# Side chains at the interface of a minibinder and an FDX-ACB domain

The target is the FDX-ACB domain of the phenylalanine--tRNA ligase beta subunit from Anaplasma marginale.

Target sequence: HKYQPVKRDFAFVLDQGVQSQALVDVVGCIPGVAEVSVFDFYCGDNIPEGKVSIAVAVVMISKVGTMTESEIKDVSERIIALVAQKLGGELR

Starting minibinder sequence: QNLVPLTPRQDRFLRRFARRARAKAREKGVSAEVAREGIRLAIALAQQGRFNEAVDLAINFYPWLRRQ

Modelled complex:
Amino acid sequence: HKYQPVKRDFAFVLDQGVQSQALVDVVGCIPGVAEVSVFDFYCGDNIPEGKVSIAVAVVMISKVGTMTESEIKDVSERIIALVAQKLGGELR
Amino acid sequence: QNLVPLTPRQDRFLRRFARRARAKAREKGVSAEVAREGIRLAIALAQQGRFNEAVDLAINFYPWLRRQ
């Protein structure tokens, strides 16, 4: 492997009716994202009624070199924005 | 049927779901068998390579219990 992947976890608060596959699909379409997998969910704590928090692990990789903190931040911000736009999800 | 081995993260997810589902069923006074059936279905889906469906089943299990 020429470049080390970067792994970051995100948790989004979503309406109960949003399928986890929809979250995986939205995040997976973002350039720089190699893999998305759900690894946990939370409800009933500080999560509003009718909502769920879904935790995803995102693997990021660059074809041109080791990702900088700026590149990781850019991809992360795109993830957050697109989940909000497409699914109404808010970063927890 | 060809079963898919669970990854450590998937196994941890299912173990957490099982624990939380049993605790919630006890809290709501619902039969432990209901929790056990939901857990068994989630595990079966995951073992068939349908992990995201198992996640969605698990997520929807808690609202169902609240309505009981």

Every structure and every effect on binding described here comes from computation, not from an experiment.

## The binder's first and third helices

The first trial makes the swap F13Y in the binder's first helix, and computed binding goes down sharply. Phe13 lies against Asp40 and Phe41 on a target strand, whereas the tyrosine variant cannot be placed reliably on the target. Tyrosine adds only a hydroxyl, so the site may lack the room or the hydrogen-bond partner that this group needs.

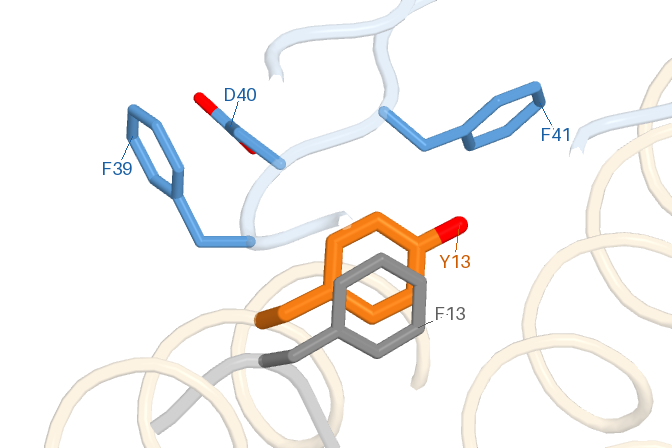
The binder's F13Y swap beside target Phe39, Asp40 and Phe41, with the old side chain in gray, the new one in orange and target residues in blue. In every panel, a dashed line is a polar contact in that particular model; some don't hold up in repeat predictions, and the text doesn't count them.

Again from the starting design, V4I, D56E and I59Q together are predicted to be severely damaging. Binder Val4, in a loop, has no lasting target contact. In the third helix, Asp56 touches target Gln19 and hydrogen bonds to target Ser20, while Ile59 nestles against target Phe41, Val52 and Ile54. The variant's binding mode is uncertain. A longer acid could upset the hydrogen bonds, and a polar glutamine could suit the hydrophobic patch poorly, but the trial cannot separate these effects.

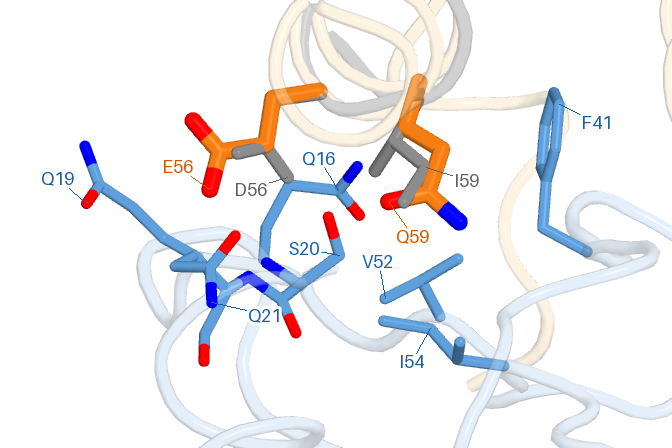
I59Q and D56E, with the variant laid onto the earlier design's pose, near target Gln16, Gln19, Ser20, Gln21, Phe41, Val52 and Ile54.

With I59A alone, the modelled interaction gets weaker. No dependable arrangement emerges for this variant, but a methyl group is unlikely to reach across target Phe41, Val52 and Ile54 as isoleucine does. Binder Ile59 also hydrogen bonds to target Gln16 through its backbone, which alanine could in principle still do, so lost hydrophobic packing is the likelier cause.

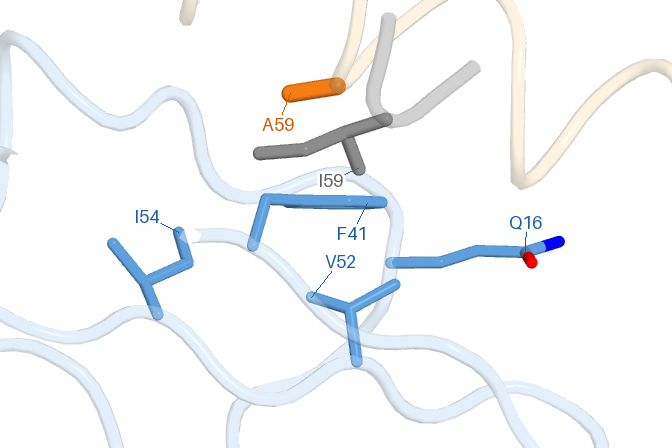
I59A among target Gln16, Phe41, Val52 and Ile54.

N52D, earlier in the third helix, is predicted to destabilize the complex. Binder Asn52 hydrogen bonds to target Gln21 and, through its backbone, to target Ser20. The aspartate's contacts cannot be established. It has nearly the same shape but carries a charge and lacks the amide's hydrogen-bond donor, and either difference could matter here.

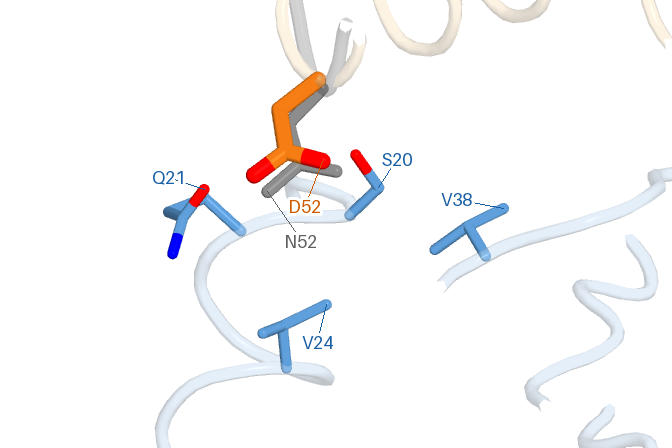
N52D with target Ser20, Gln21, Val24 and Val38.

## Around target Val38 and Phe41

F51H is predicted to be tolerated, leaving computed binding about the same. Phe51, in the binder's third helix, only grazes target Val38, while histidine hydrogen bonds to that residue's backbone. Binder Arg66 also comes to rest on target Cys43. A new hydrogen bond need not bring a net gain, since polar groups must give up water to form it. The starting sequence remains the best design so far.

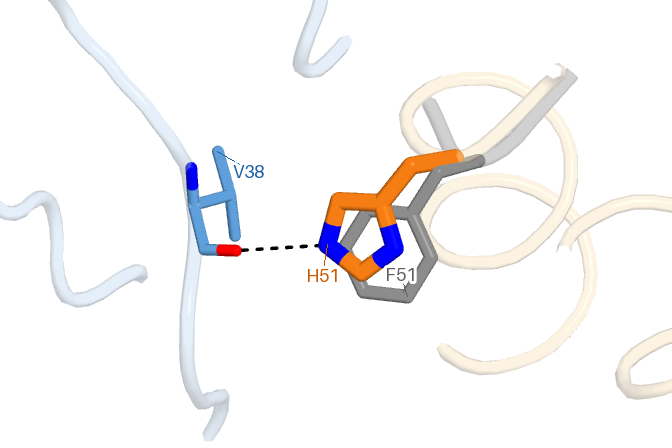
F51H next to target Val38.

Computed binding goes down with A58I. Ala58, also in the third helix, sets its methyl group against target Phe41, and the isoleucine variant finds no well-defined position on the target. The gap is probably too narrow for a branched side chain, however well its chemistry matches an aromatic ring.

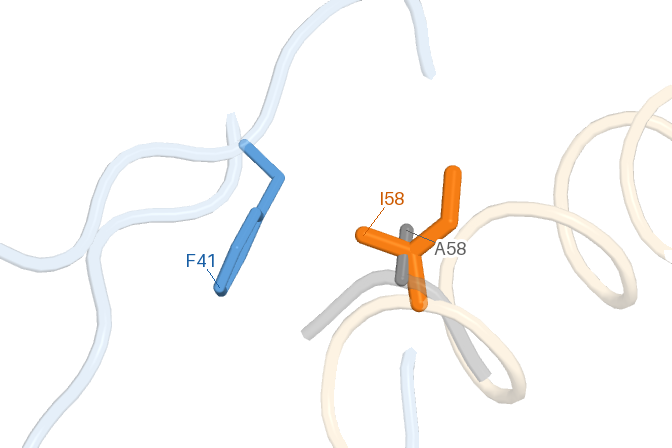
A58I facing target Phe41.

In the binder's first helix, F17V is predicted to be damaging. Phe17 is another partner of target Phe41, and the model gives no trustworthy picture of the complex without it. Valine is shorter, has no ring and is less comfortable in a helix, so both the contact and the local fold may suffer.

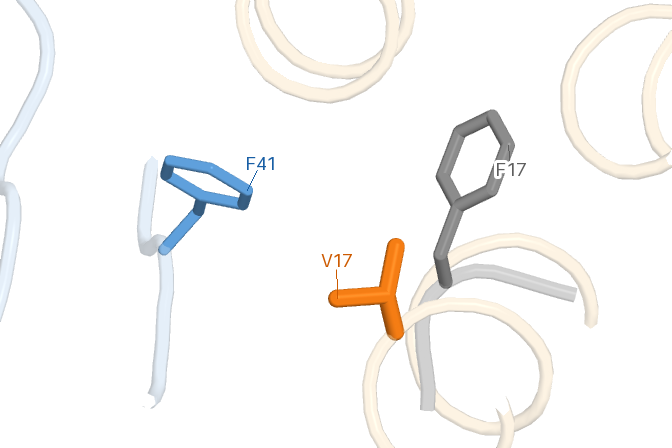
F17V shown with target Phe41.

The next trial, F51L, makes the modelled interaction weaker. The faint contact of binder Phe51 with target Val38 hardly explains this, and the leucine variant's placement is unresolved. Since histidine is tolerated here, a flat aromatic ring may matter more than hydrophobicity. None of the swaps up to this point is carried forward.

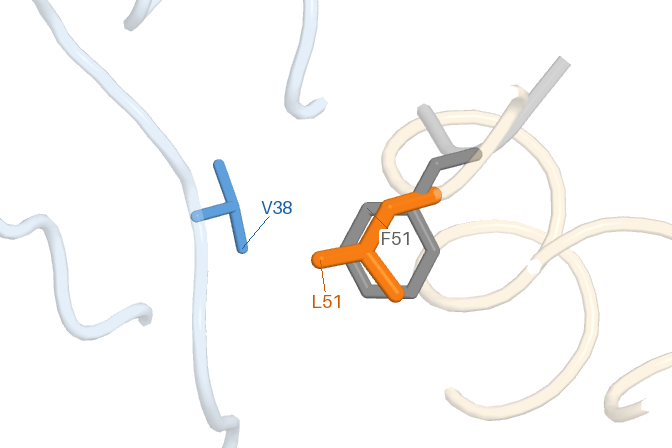
F51L alongside target Val38.

## The second helix and the contacts near target Cys43

G38Q, in the binder's second helix, is predicted to be advantageous. Neither glycine nor glutamine makes persistent contact with the target, although elsewhere binder Asn52 now leans on target Gln21 and binder Arg66 on target Cys43. The effect is presumably indirect: glutamine favors a helix much more than glycine does and may steady the fold. This variant becomes the best design so far.

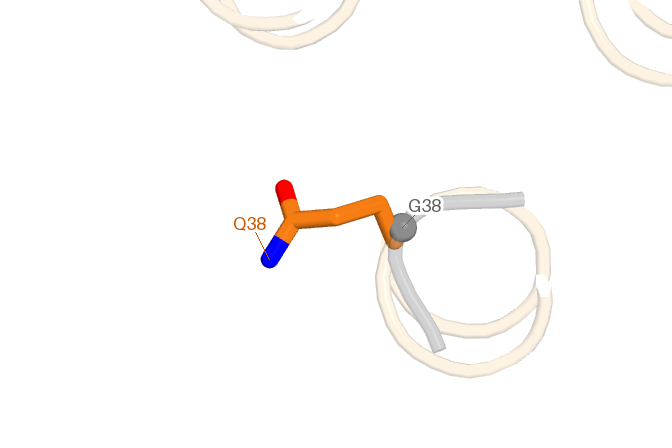
G38Q in the binder, with no target residue close enough to be drawn.

When D11E, L41R and P63L are added, computed binding goes up by a large margin. Binder positions 11 and 41, in the first and second helices, have no steady target partner before or after. In the third helix, Leu63 touches target Gln16 and Cys43 just as Pro63 does, and the contact of binder Ala58 with target Phe41 fades.

These contacts do not explain the gain. Leucine restores the backbone NH that proline lacks and could make the helix more regular, but no single swap can take the credit. All three join G38Q in the best design so far.

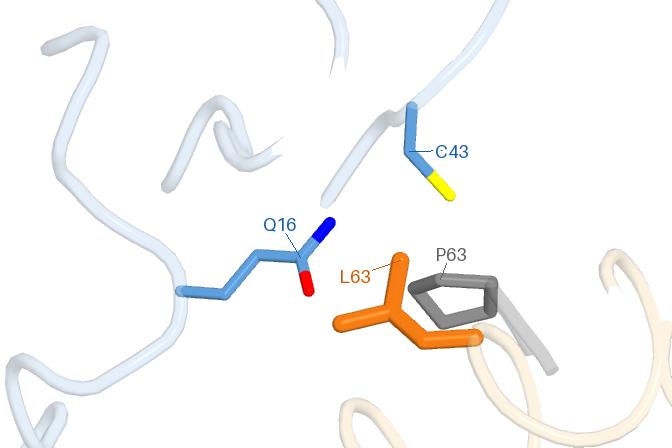
P63L beside target Gln16 and Cys43.

Combining R20F, N52Q and Y62M is predicted to destabilize the complex greatly. Arg20, in the binder's first helix, forms a salt bridge with target Asp40 and a hydrogen bond to the backbone of target Phe41, and phenylalanine keeps neither. Binder Gln52 still reaches target Ser20 and Gln21 but lacks the hydrogen bond to the latter. Binder Met62 keeps tyrosine's contact with target Phe41 but loses target Cys43, as does binder Arg66. A salt bridge gained between binder Arg9 and target Asp9 evidently does not compensate, and the swaps are dropped.

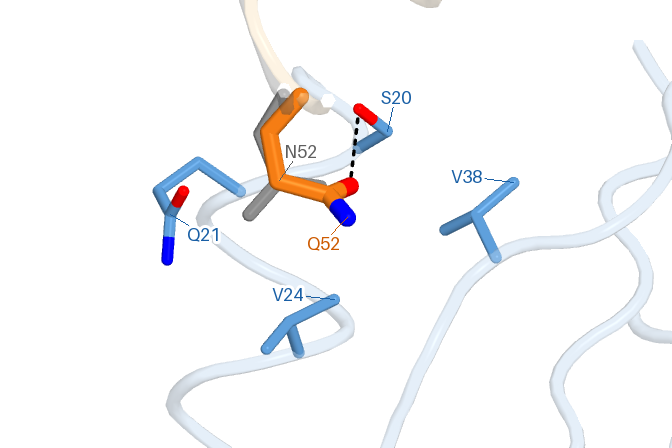
N52Q near target Ser20, Gln21, Val24 and Val38.

## The target's hydrophobic patch and its polar rim

The modelled interaction gets much weaker with I59W. Tryptophan retains isoleucine's contacts with target Phe41 and Val52, adds target Gln16 and Cys43, and hydrogen bonds to the Gln16 backbone. It misses target Ile54, however, and binder Asn52 loses its hydrogen bonds to target Ser20 and Gln21. The large ring may shift the third helix, so that touching more residues comes at the cost of fit.

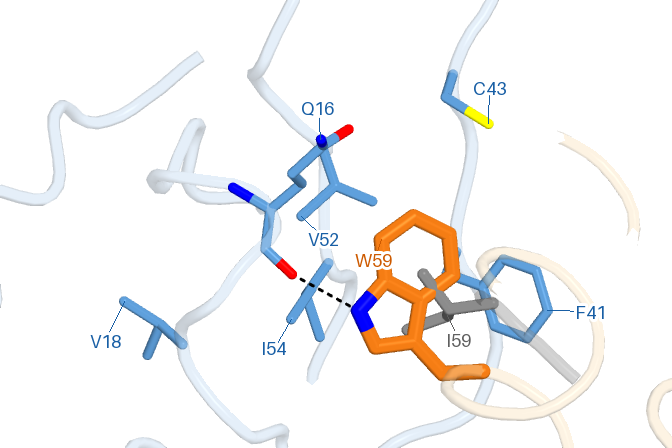
I59W among target Gln16, Val18, Phe41, Cys43, Val52 and Ile54.

F13K, also made on the best design so far, is predicted to be highly damaging. Lysine gives up the ring's contact with target Phe39, forming instead a salt bridge with target Asp40 and a hydrogen bond to the backbone of target Phe41. Binder Arg20 loses exactly those interactions. The lysine therefore seems to displace an existing partner, sacrificing aromatic packing for no net polar gain.

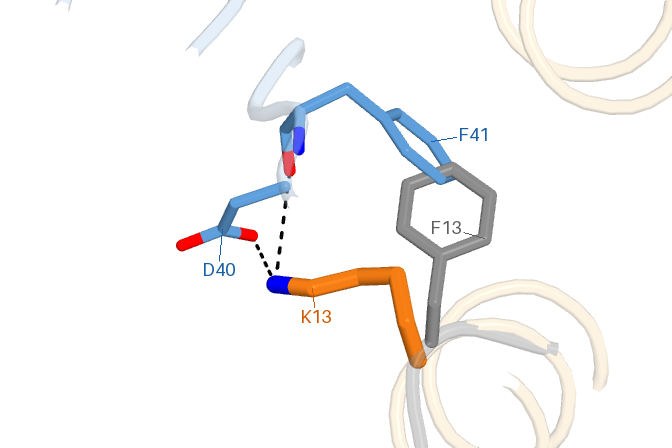
F13K at target Asp40 and Phe41, with the old binder laid onto the new pose.

With E11D, E53D and L63P, computed binding goes down steeply. Binder positions 11 and 53 have no regular target contact with either acid. Pro63 still meets target Gln16 and Cys43, but binder Ile59 loses target Ile54 while binder Ala58 regains target Phe41. This fits the idea that proline alters how the third helix sits, although aspartate is also a poorer helix former than glutamate and may share the blame. Binder Glu11, Glu53 and Leu63 stay.

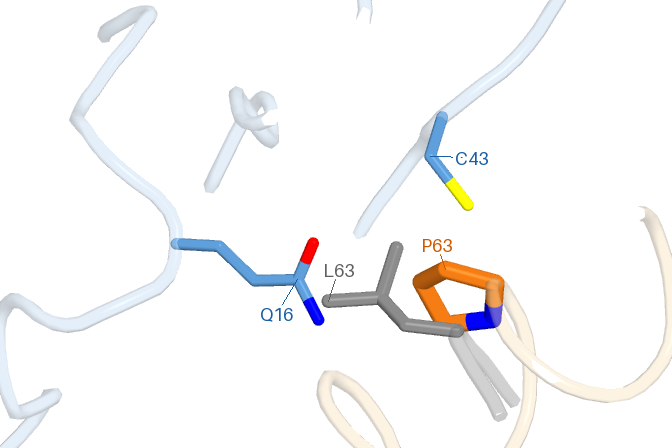
L63P next to target Gln16 and Cys43.

A58G is predicted to destabilize the complex. In the best design so far, binder Ala58 only brushes target Phe41, and glycine does the same, so the contacts offer no explanation. Glycine's flexibility may loosen the helix. Taken with A58I, the result suggests that alanine is both small enough to fit and well suited to the fold.

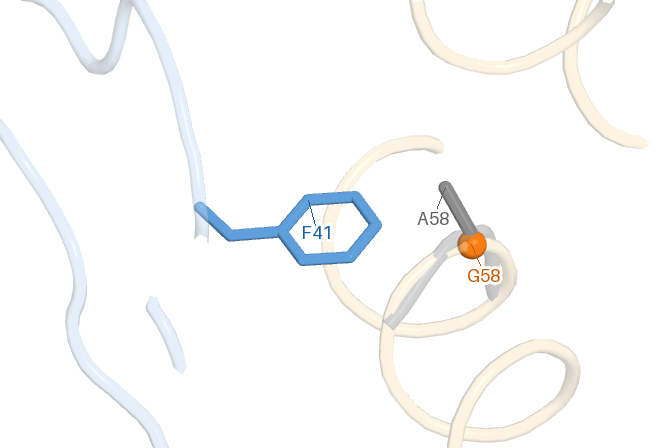
A58G opposite target Phe41.

A trial of A58G, I59H and R67L leaves the modelled interaction far weaker. Binder position 58 stays marginal, and Leu67 loses arginine's slight touch on target Gln16. Like tryptophan, binder His59 hydrogen bonds to the backbone of target Gln16 but misses target Ile54, and binder Asn52 again loses its bonds to target Ser20 and Gln21. New polar contacts, including binder Asn60 with target Gln19, do not make up the difference. The resemblance to I59W points toward position 59, though A58G is already unfavorable alone.

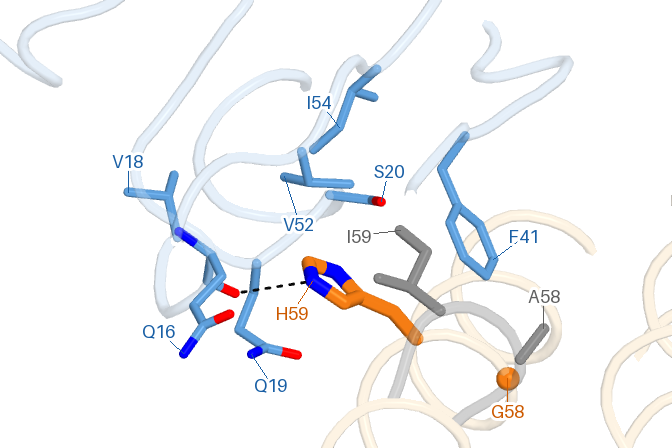
I59H and A58G near target Gln16, Gln19, Ser20, Phe41, Val52 and Ile54.

## Along the target strand carrying Phe39

F13W is predicted to destabilize the complex severely. Tryptophan touches target Phe39, Asp40 and Phe41, just as phenylalanine does. Elsewhere, binder Val55 loses target Ser20, binder Ala58 gains target Phe41, and binder Arg9 pairs with target Asp9. These shifts do not readily account for so large a drop, but the bigger ring may change how the binder seats. Phe13 is retained.

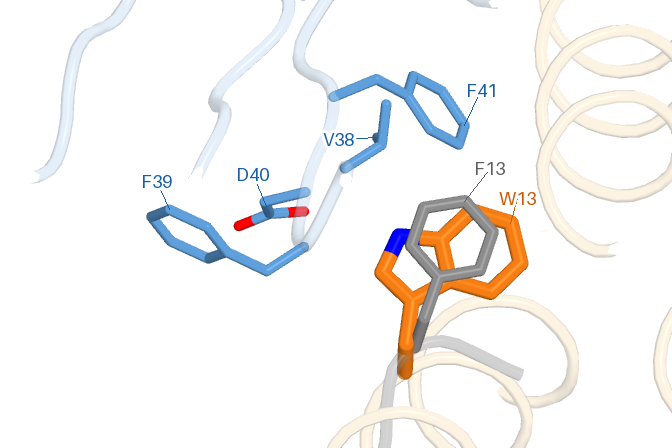
F13W along target Val38, Phe39, Asp40 and Phe41.

R9Y, N52H and A58W together send computed binding far down. Binder Tyr9 keeps arginine's contact with target Phe39 and adds hydrogen bonds to the target backbone at Val38 and Phe39. Binder His52 reaches target Val24 and Val38 but no longer hydrogen bonds to target Gln21, and binder Trp58 merely skims target Phe41. Meanwhile, binder Phe13 loses target Asp40 and Phe41. The added bulk may pry the first helix from its seat, though the responsible swap cannot be identified.

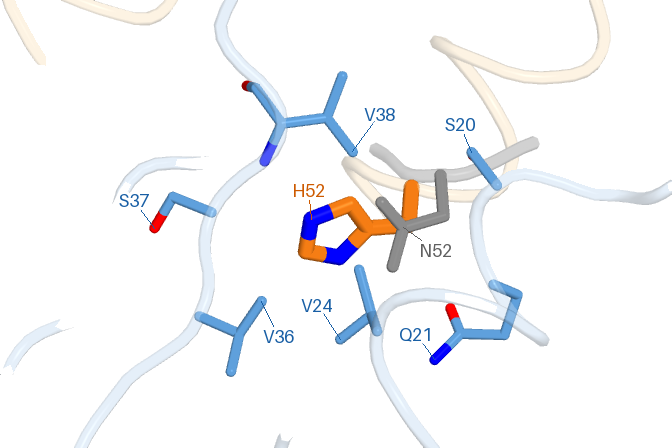
N52H among target Ser20, Gln21, Val24, Val36, Ser37 and Val38.

## The interface as a whole

The best design overall carries D11E, G38Q, L41R and P63L. Its predicted binding is much stronger than that of the starting design, and its interface is modelled with confidence.

Final sequence: QNLVPLTPRQERFLRRFARRARAKAREKGVSAEVAREQIRRAIALAQQGRFNEAVDLAINFYLWLRRQ

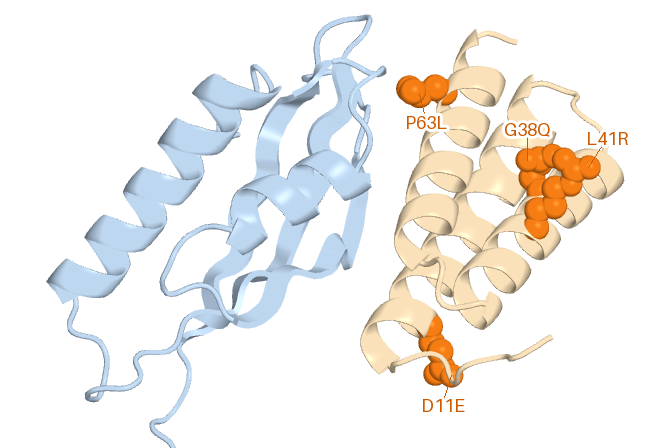
The whole final complex, with the target in pale blue, the binder in pale orange and the side chains that differ from the start as orange spheres.

The predictions favor a binder that surrounds target Phe41 with closely fitted hydrophobic side chains, here Phe13, Phe17, Ile59 and Tyr62. At binder position 13, phenylalanine does far better than tyrosine, lysine or tryptophan. At position 59, isoleucine spans target Phe41, Val52 and Ile54, and both a smaller and a larger side chain do worse. Position 58 prefers alanine, and position 51 appears to want an aromatic ring.

Around this core, the favored design presents Arg16 and Arg20 to target Asp40, and Asn52 and Asp56 to the target helix at Ser20 and Gln21. Of these binder residues, only Asn52 is tested alone, and its neutral amide is preferred to an acid. Binder Leu63 and Arg66 cover target Cys43.

The predicted gains come with swaps that remove a glycine and a proline from helices, alongside others away from the target, which suggests that supporting the fold is worthwhile. The predictions argue against glycine or proline in these helices, extra bulk around target Phe41, and new hydrogen bonds or salt bridges that come at the expense of existing packing.